Client: The target is a flavin reductase like domain-containing protein from Woeseia sp.

Target sequence: MSKIIATNSMTDTKLLRKYLGKWATGVAVVTCRDNDGLLYGRTINSFSSVSLDPPLVLWSLSKEANSLSVFLDTKYFAINVLSTSQQSIIRHFSSNNHKQFNNIEYTLSSNNNPILIDNLATFQCKAHDVYSCGDHFIIIGEVTRFATTEQTPLIFFNSSYSEVVT

Starting minibinder: NRRRSSEDDEDFIRELRVLVRVAKRQKMSTSEARKLFRRFLKKQGISDPELIEKIIDELIKLVKQ

This is the structural model for those sequences.
């Protein structure tokens, strides 16, 4: 047999994830603040543009996620597109302790959301819509402010973090 | 037999209310909503299957209101 056919078998999900890793992406951290003032961050590779008018972006959130309710309930969040200088940030926001900002440099947006230092790009968002899709929610944000730097992008490809080589 | 603080109980209820609200707004099927609630309850440390299903039954009633 010359190719692998996706099935509805649960054993195929690991293979599907591996093949999805062939789509190179950037890496981002979604940051927000809960009603008690606690700060949260979550590393993602699912960021995408949706619309320019109105200015909409999306990301997806696993239904298994720690702090699921915080990200679903927040009015505002920020997308921190990571540069190569931020590679240590990935592991920090991939742990079970998503509230840990003690050793993380950040500023606060006008909505008091954390904005990481040295981002390649930042998109400050107002929550727009949420859609249930299989084992994830799709979260839509309306971009209210955005910024960029001249930093080098952090890349996710083949289940690994890398950078653009010139 | 660990005691939970009143703040931990408030957080637990608040999170459940968010999940119920989202399940209603997104018109999740009963099957999808039950899976969402089951995963959440297990993550909160509730391991008794009978208790989990009883709690889910009540949450589904709230979703269908």
């Amino acid at each position: 047999m010359s190719k692998i056919i996706a099935t509805n078998s649960m054993t195929d999900t690991k293979l599907l994830r591996k093949y999805l890793g062939k789509w190179a992406t950037g890496v981002a951290v979604v940051t927000c603040r809960d009603n008690d003032g606690l700060l949260y961050g979550r590393t993602i590779n699912s960021f995408s543009s949706v619309s320019l008018d109105p200015p909409l972006v999306l990301w997806s959130l696993s239904k298994e996620a720690n702090s699921l309710s915080v990200f679903l309930d927040t009015k505002y969040f920020a997308i921190n597109v990571l540069s190569t200088s931020q590679q240590s940030i990935i592991r920090h926001f991939s742990s079970n302790n998503h509230k840990q900002f003690n050793n993380i440099e950040y500023t606060l947006s006008s909505n008091n959301n954390p904005i990481l230092i040295d981002n390649l790009a930042t998109f400050q968002c107002k929550a727009h819509d949420v859609y249930s899709c299989g084992d994830h929610f799709i979260i839509i944000g309306e971009v209210t402010r955005f910024a960029t730097t001249e930093q080098t992008p952090l890349i996710f490809f083949n289940s690994s973090y890398s950078e653009v080589v010139t | 037999n660990r005691r939970r603080s009143s703040e931990d109980d408030e957080d637990f209820i608040r999170e459940l209310r968010v999940l119920v609200r989202v399940a209603k707004r997104q018109k999740m099927s009963t099957s999808e909503a039950r899976k969402l609630f089951r995963r959440f309850l297990k993550k909160q440390g509730i391991s008794d299957p009978e208790l989990i299903e009883k709690i889910i039954d009540e949450l589904i009633k709230l979703v269908k209101q």

Consultant: Every structure and effect here is computed by a prediction model, and real binding may differ.

Client: The first trial changes the binder's R21Y, in helix 1, and M28F, in the following loop. Does that make it stickier?

Consultant: The starting design has no reliable placement on the target, so neither old residue has known partners. The prediction is no, less sticky. The variant also fails to settle, leaving no contacts to explain why.

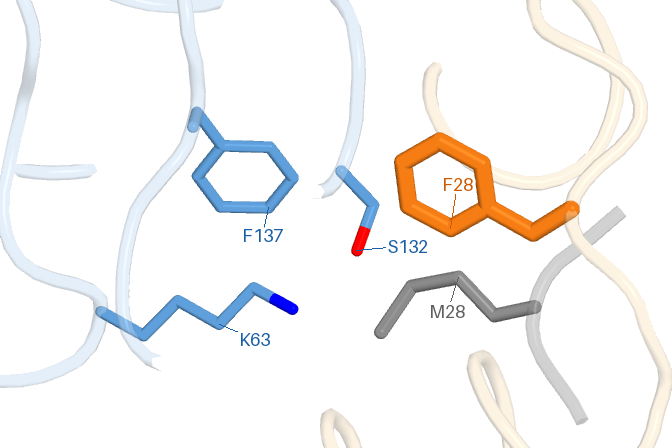
M28F near the target's K63, S132 and F137, with the old side chain gray, the new one orange and target residues blue. Only one of the repeated predictions is pictured each time, with dashes for its possible hydrogen bonds; a bond that most other predictions lack is treated as absent in the text.

Client: Is binding worse or better with V18H in helix 1, plus M28Y?

Consultant: The old contacts are again unknown. Worse, the model predicts. Both replacements are larger and more polar, but with the placement still uncertain, neither can be blamed.

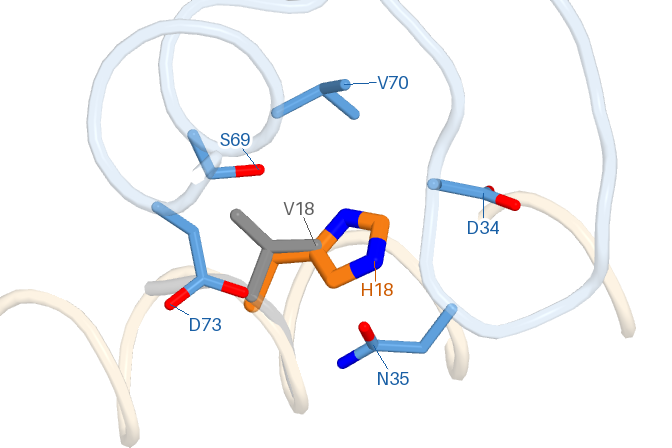
V18H with the target's D34, N35, S69, V70 and D73, the old binder laid onto the new pose.

Client: Suppose someone swaps in V18P and Q26E, both in helix 1. Is that an upgrade?

Consultant: Neither old residue has established partners. No, it is a predicted downgrade, and the binder remains unplaced. Proline lacks the backbone NH that a helix needs, which may contribute.

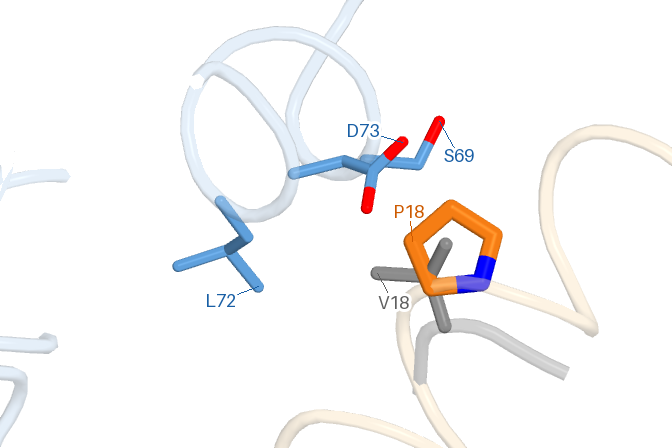
V18P with the target's S69, L72 and D73.

Client: Do V22W in helix 1 and M28A in the loop make it stickier?

Consultant: What V22 and M28 touch is uncertain. No, the variant is expected to be less sticky. One side chain grows and the other shrinks, but there is no dependable interface to interpret.

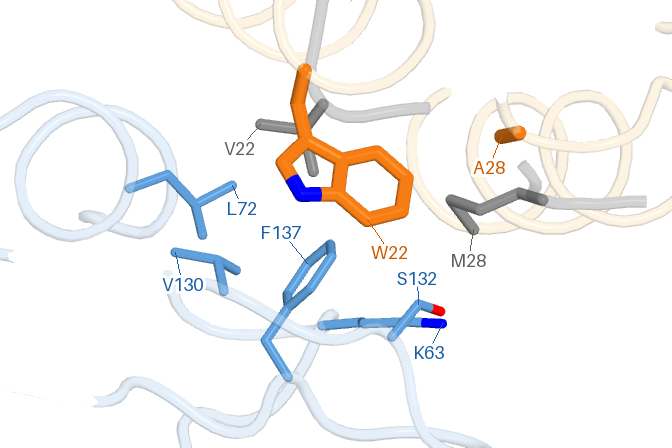
V22W and M28A with the target's K63, L72, V130, S132 and F137.

Client: Is binding worse or better with L16A and R25K, both in helix 1?

Consultant: These also start without known partners. Predicted binding is better, and this becomes the best design so far. The binder now has a credible placement, yet neither A16 nor K25 consistently touches the target, so their contacts don't explain the gain. One or both might help indirectly, through how the helix sits.

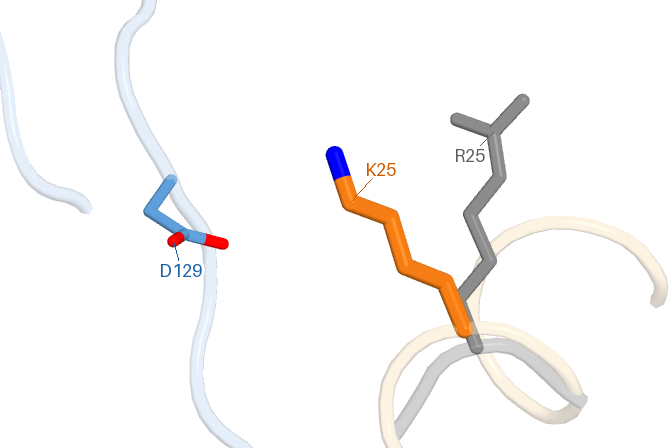
R25K with the target's D129.

Client: Building on that, would E15K and V22L in helix 1 be an upgrade?

Consultant: The binder's E15 rests against the target's S69, and V22 nestles against its hydrophobic L72 and F137. No, the model gives a large downgrade, and the reliable placement is lost. Leucine may be too long for the space valine fills, though the charge reversal at 15 clouds that inference.

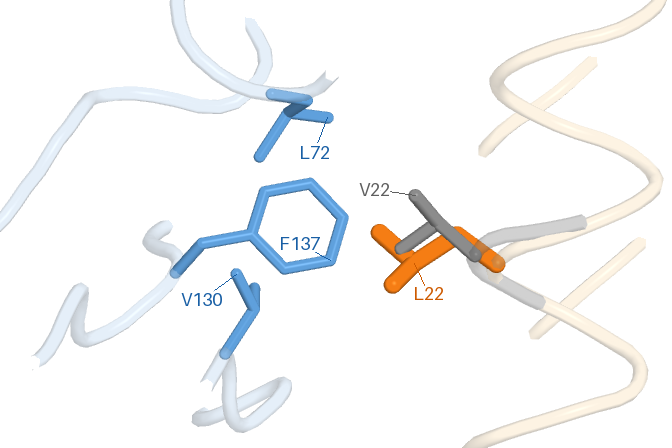
V22L with the target's L72, V130 and F137.

Client: Does S31P, in helix 2, make the binder stickier?

Consultant: S31 has no regular contact with the target. No, it is modelled as about equally sticky, so S31 stays. P31 is also clear of the target, and proline is often tolerated near the start of a helix.

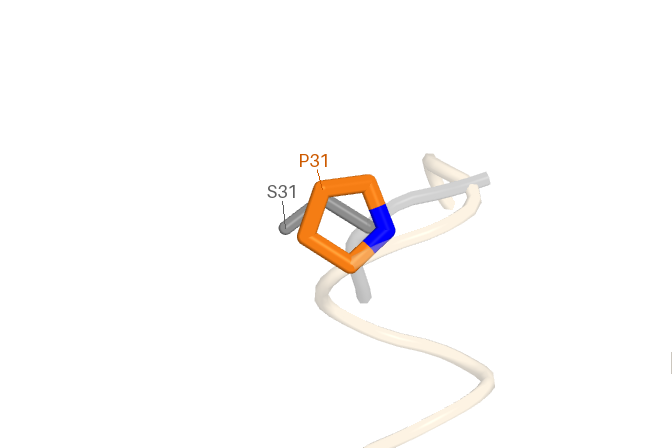
S31P, with no target residue close enough to draw.

Client: Is binding worse or better with R39F, in helix 2?

Consultant: The binder's R39 lies against the target's E64 and forms a salt bridge with it. The prediction is better, and the change is kept. F39 still leans on E64, without the charge pairing. Exposed salt bridges often contribute little because water competes for both charges, so contact with the glutamate's carbon atoms may be enough here.

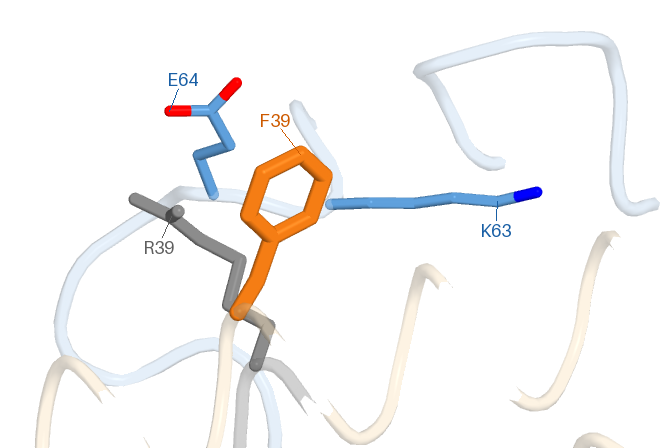
R39F with the target's K63 and E64.

Client: Suppose E15K goes in with K43Q, in helix 2. An upgrade?

Consultant: E15 touches the target's S69, while the binder's K43 touches E64 and hydrogen bonds to the backbone of A65. Yes, a predicted upgrade, and both changes carry forward.

K15 keeps the S69 contact, and the binder's L19 now reaches S69 too. Q43 hydrogen bonds to the target's E64 backbone and to N66, which it also rests against. An amide can both donate and accept hydrogen bonds, which plausibly suits this polar loop, but the credit cannot be divided. Since K15 is acceptable here, V22L looks the likelier cause of the earlier large drop.

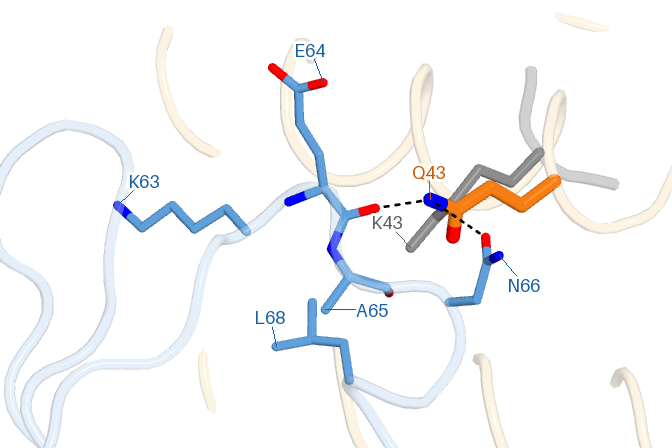
K43Q with the target's K63, E64, A65, N66 and L68.

Client: Does V22W alone make the best design so far stickier?

Consultant: V22 sits against the target's L72 and F137. No, the model expects it to be less sticky, so valine stays. W22 touches L72 and V130 and hydrogen bonds to the L72 backbone, but loses F137. Together with the leucine variant, this suggests that a compact side chain fits best, and that an added hydrogen bond does not compensate for a poorer fit.

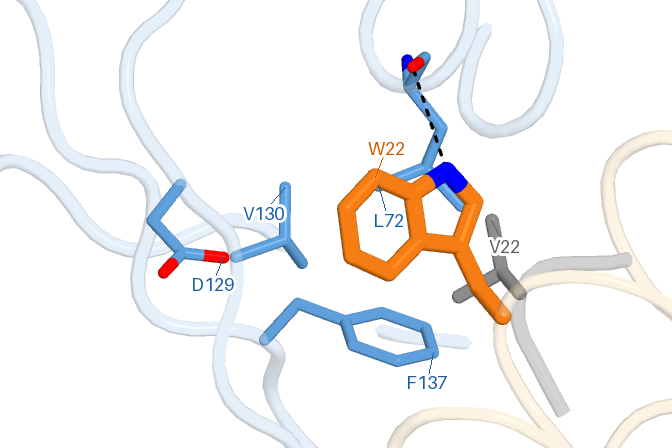
V22W with the target's L72, D129, V130 and F137.

Client: Is binding worse or better with Q26T, at the end of helix 1, and F39T?

Consultant: The binder's Q26 hydrogen bonds to the backbone of the target's V130 and S132 and lies against Y131 and S132. F39 touches E64. Predicted binding is better, making this the best design so far.

T26 gives up those hydrogen bonds and rests on V130 and Y131, while T39 retains E64. Elsewhere, the binder's L19 loses S69 and M28 loses S132. Shorter side chains may seat the helices more comfortably, though neither change is isolated. Position 39 apparently needs neither a charge nor a ring.

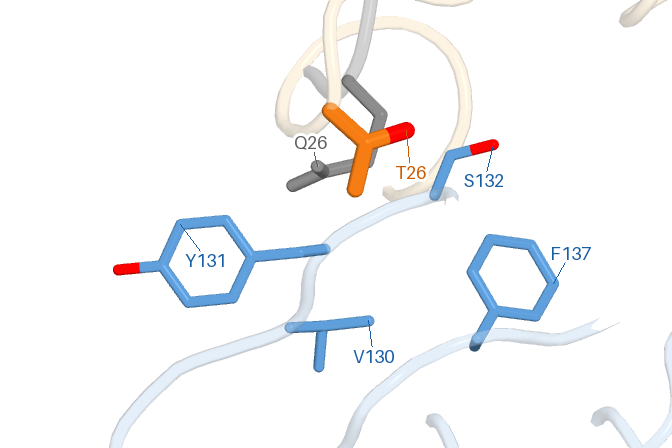
Q26T with the target's V130, Y131, S132 and F137.

Client: Would R4L, in the opening loop, and D8E, in helix 1, be an upgrade?

Consultant: Neither old residue engages the target. No, more of a wash in the prediction, and they are not kept. L4 and E8 find no partners either, so the new hydrophobic side chain seems to have nothing to bury itself against.

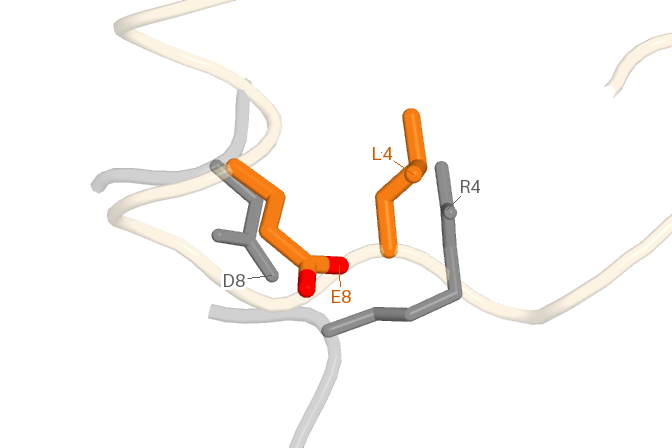
R4L and D8E, with no target residue within drawing range.

Client: Do K27R, in the loop after helix 1, and A33V, in helix 2, make it stickier?

Consultant: Both old residues lack lasting target contacts. No, it is computed to be about equally sticky, and neither change is adopted. R27 and V33 stay off the interface. The binder's M28 regains the target's S132, which suggests that this contact matters little.

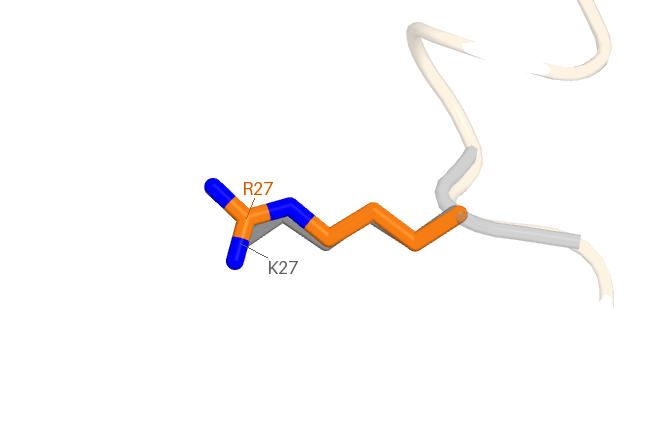
K27R, with no target residue near enough to show.

Client: Is binding worse or better with K15P and L19E, both in helix 1?

Consultant: The binder's K15 touches the target's S69, and L19 lies against L68. It is predicted to be far worse, with no trustworthy placement left. Proline could disrupt the helix, and glutamate would bring a charge against a hydrophobic surface, where shedding its water is costly. Either or both could be responsible.

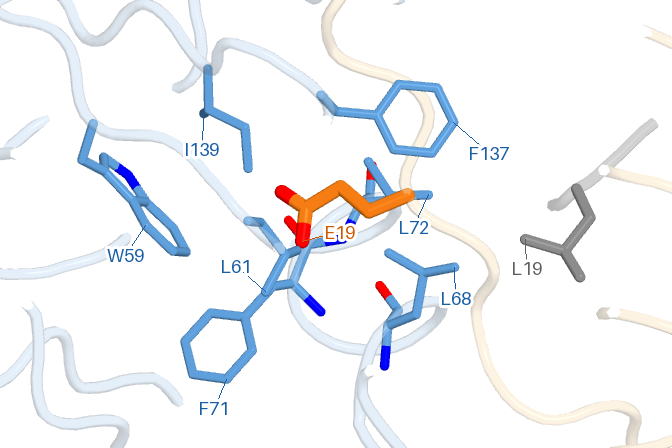
L19E laid onto the earlier design's pose, with the target's W59, L61, L68, F71, L72, F137 and I139.

Client: Suppose K61R goes into helix 3, with Q65A at the binder's tail. An upgrade?

Consultant: Neither K61 nor Q65 holds on to the target. No, the model calls it a wash, so nothing is carried forward. R61 and A65 make no steady contacts either, which probably explains the indifference.

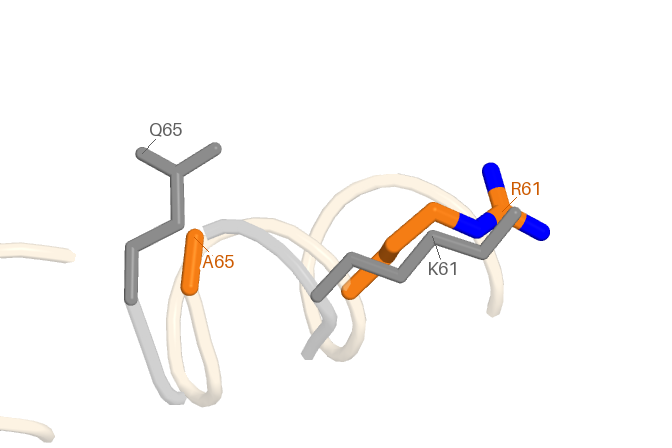
K61R and Q65A, with no target residue close enough to draw.

Client: Do I13G in helix 1 and E53D in helix 3 make it stickier?

Consultant: Both old residues lie outside the interface. No, about equally sticky is the prediction, and both are set aside. G13 and D53 gain no partners. Glycine tends to destabilize helices, but no such cost is evident here.

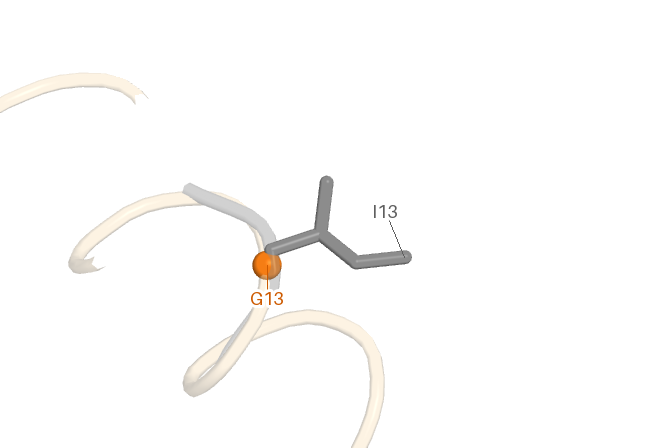
I13G, with no target residue in range.

Client: Is binding worse or better with R17D in helix 1, plus Q65A?

Consultant: Neither old side chain has a regular partner on the target. Predicted binding is essentially unchanged, so the best design so far stands. D17 and A65 have none either. Even a charge reversal on the binding helix seems tolerable when the residue is off the interface.

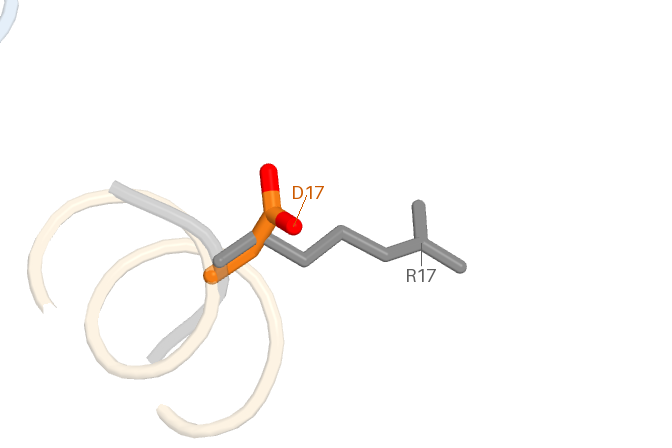
R17D, with no target residue near enough to draw.

Client: Would N1S, at the binder's very start, be an upgrade?

Consultant: N1 makes no lasting contact with the target. No, it is a predicted wash and is not kept. S1 is just as uninvolved, as might be expected for a small polar swap at a free end.

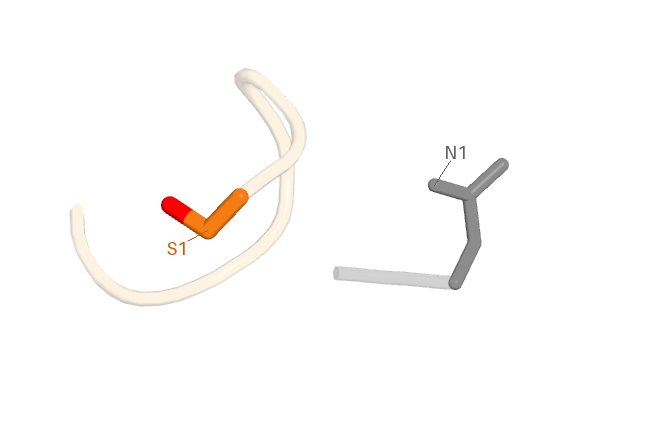
N1S, the old binder laid onto the new pose, with no target residue in range.

Client: Does N1S combined with E53D make it stickier?

Consultant: N1 and E53 are both clear of the target. No, it is expected to be about equally sticky, and neither is retained. S1 and D53 stay clear too, so combining them appears to add nothing.

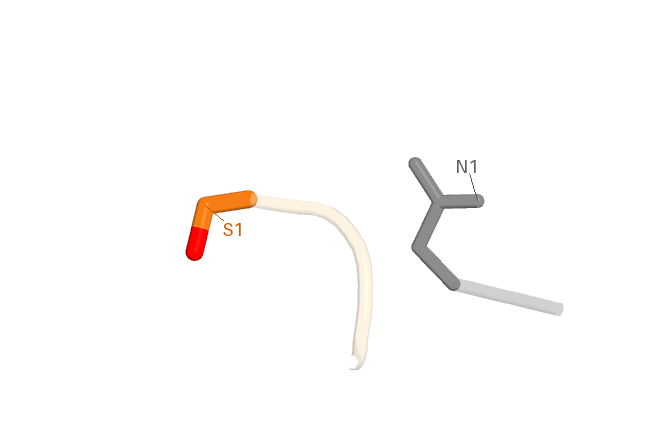
N1S, the old binder overlaid on the new pose, with no target residue close enough to show.

Client: Which design is best overall?

Consultant: The one carrying E15K, L16A, R25K, Q26T, R39T and K43Q. It is predicted to bind far better than the start, with a confidently modelled interface.

Final sequence: NRRRSSEDDEDFIRKARVLVRVAKKTKMSTSEARKLFRTFLKQQGISDPELIEKIIDELIKLVKQ

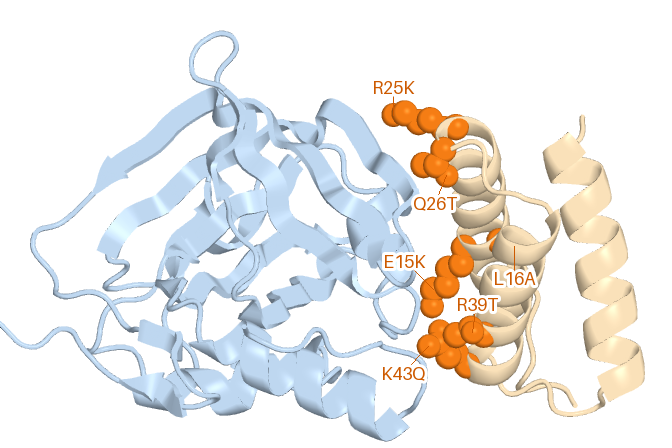
The final complex, with the target pale blue, the binder pale orange and side chains that differ from the start as orange spheres.

Client: So what does this target want from a binder?

Consultant: The predictions favor a hydrophobic center with polar edges. On helix 1, the binder's V18 covers the target's S69, L72 and D73, L19 meets L68, and compact V22 fits against L72 and F137. At the margins, K15 touches S69, R21 forms a salt bridge with D73, and short T26 rests on V130 and Y131.

The binder's M28 and L36 add hydrophobic contact with the target's K63 and F137. Along the target's loop, the favored design has neutral polar residues: T39 against E64, and Q43 hydrogen bonding to the E64 backbone and N66. Most of these preferences come from paired changes or the final structure, so they are tentative, and L36 is never varied.

The predictions argue against extra bulk at 22 and, less cleanly, against proline in the interface stretch of helix 1 or a charge at 19. Changes at the termini and in helix 3 make little predicted difference. A salt bridge or hydrogen bond is not automatically worth keeping, since close fit seems to matter more on this surface.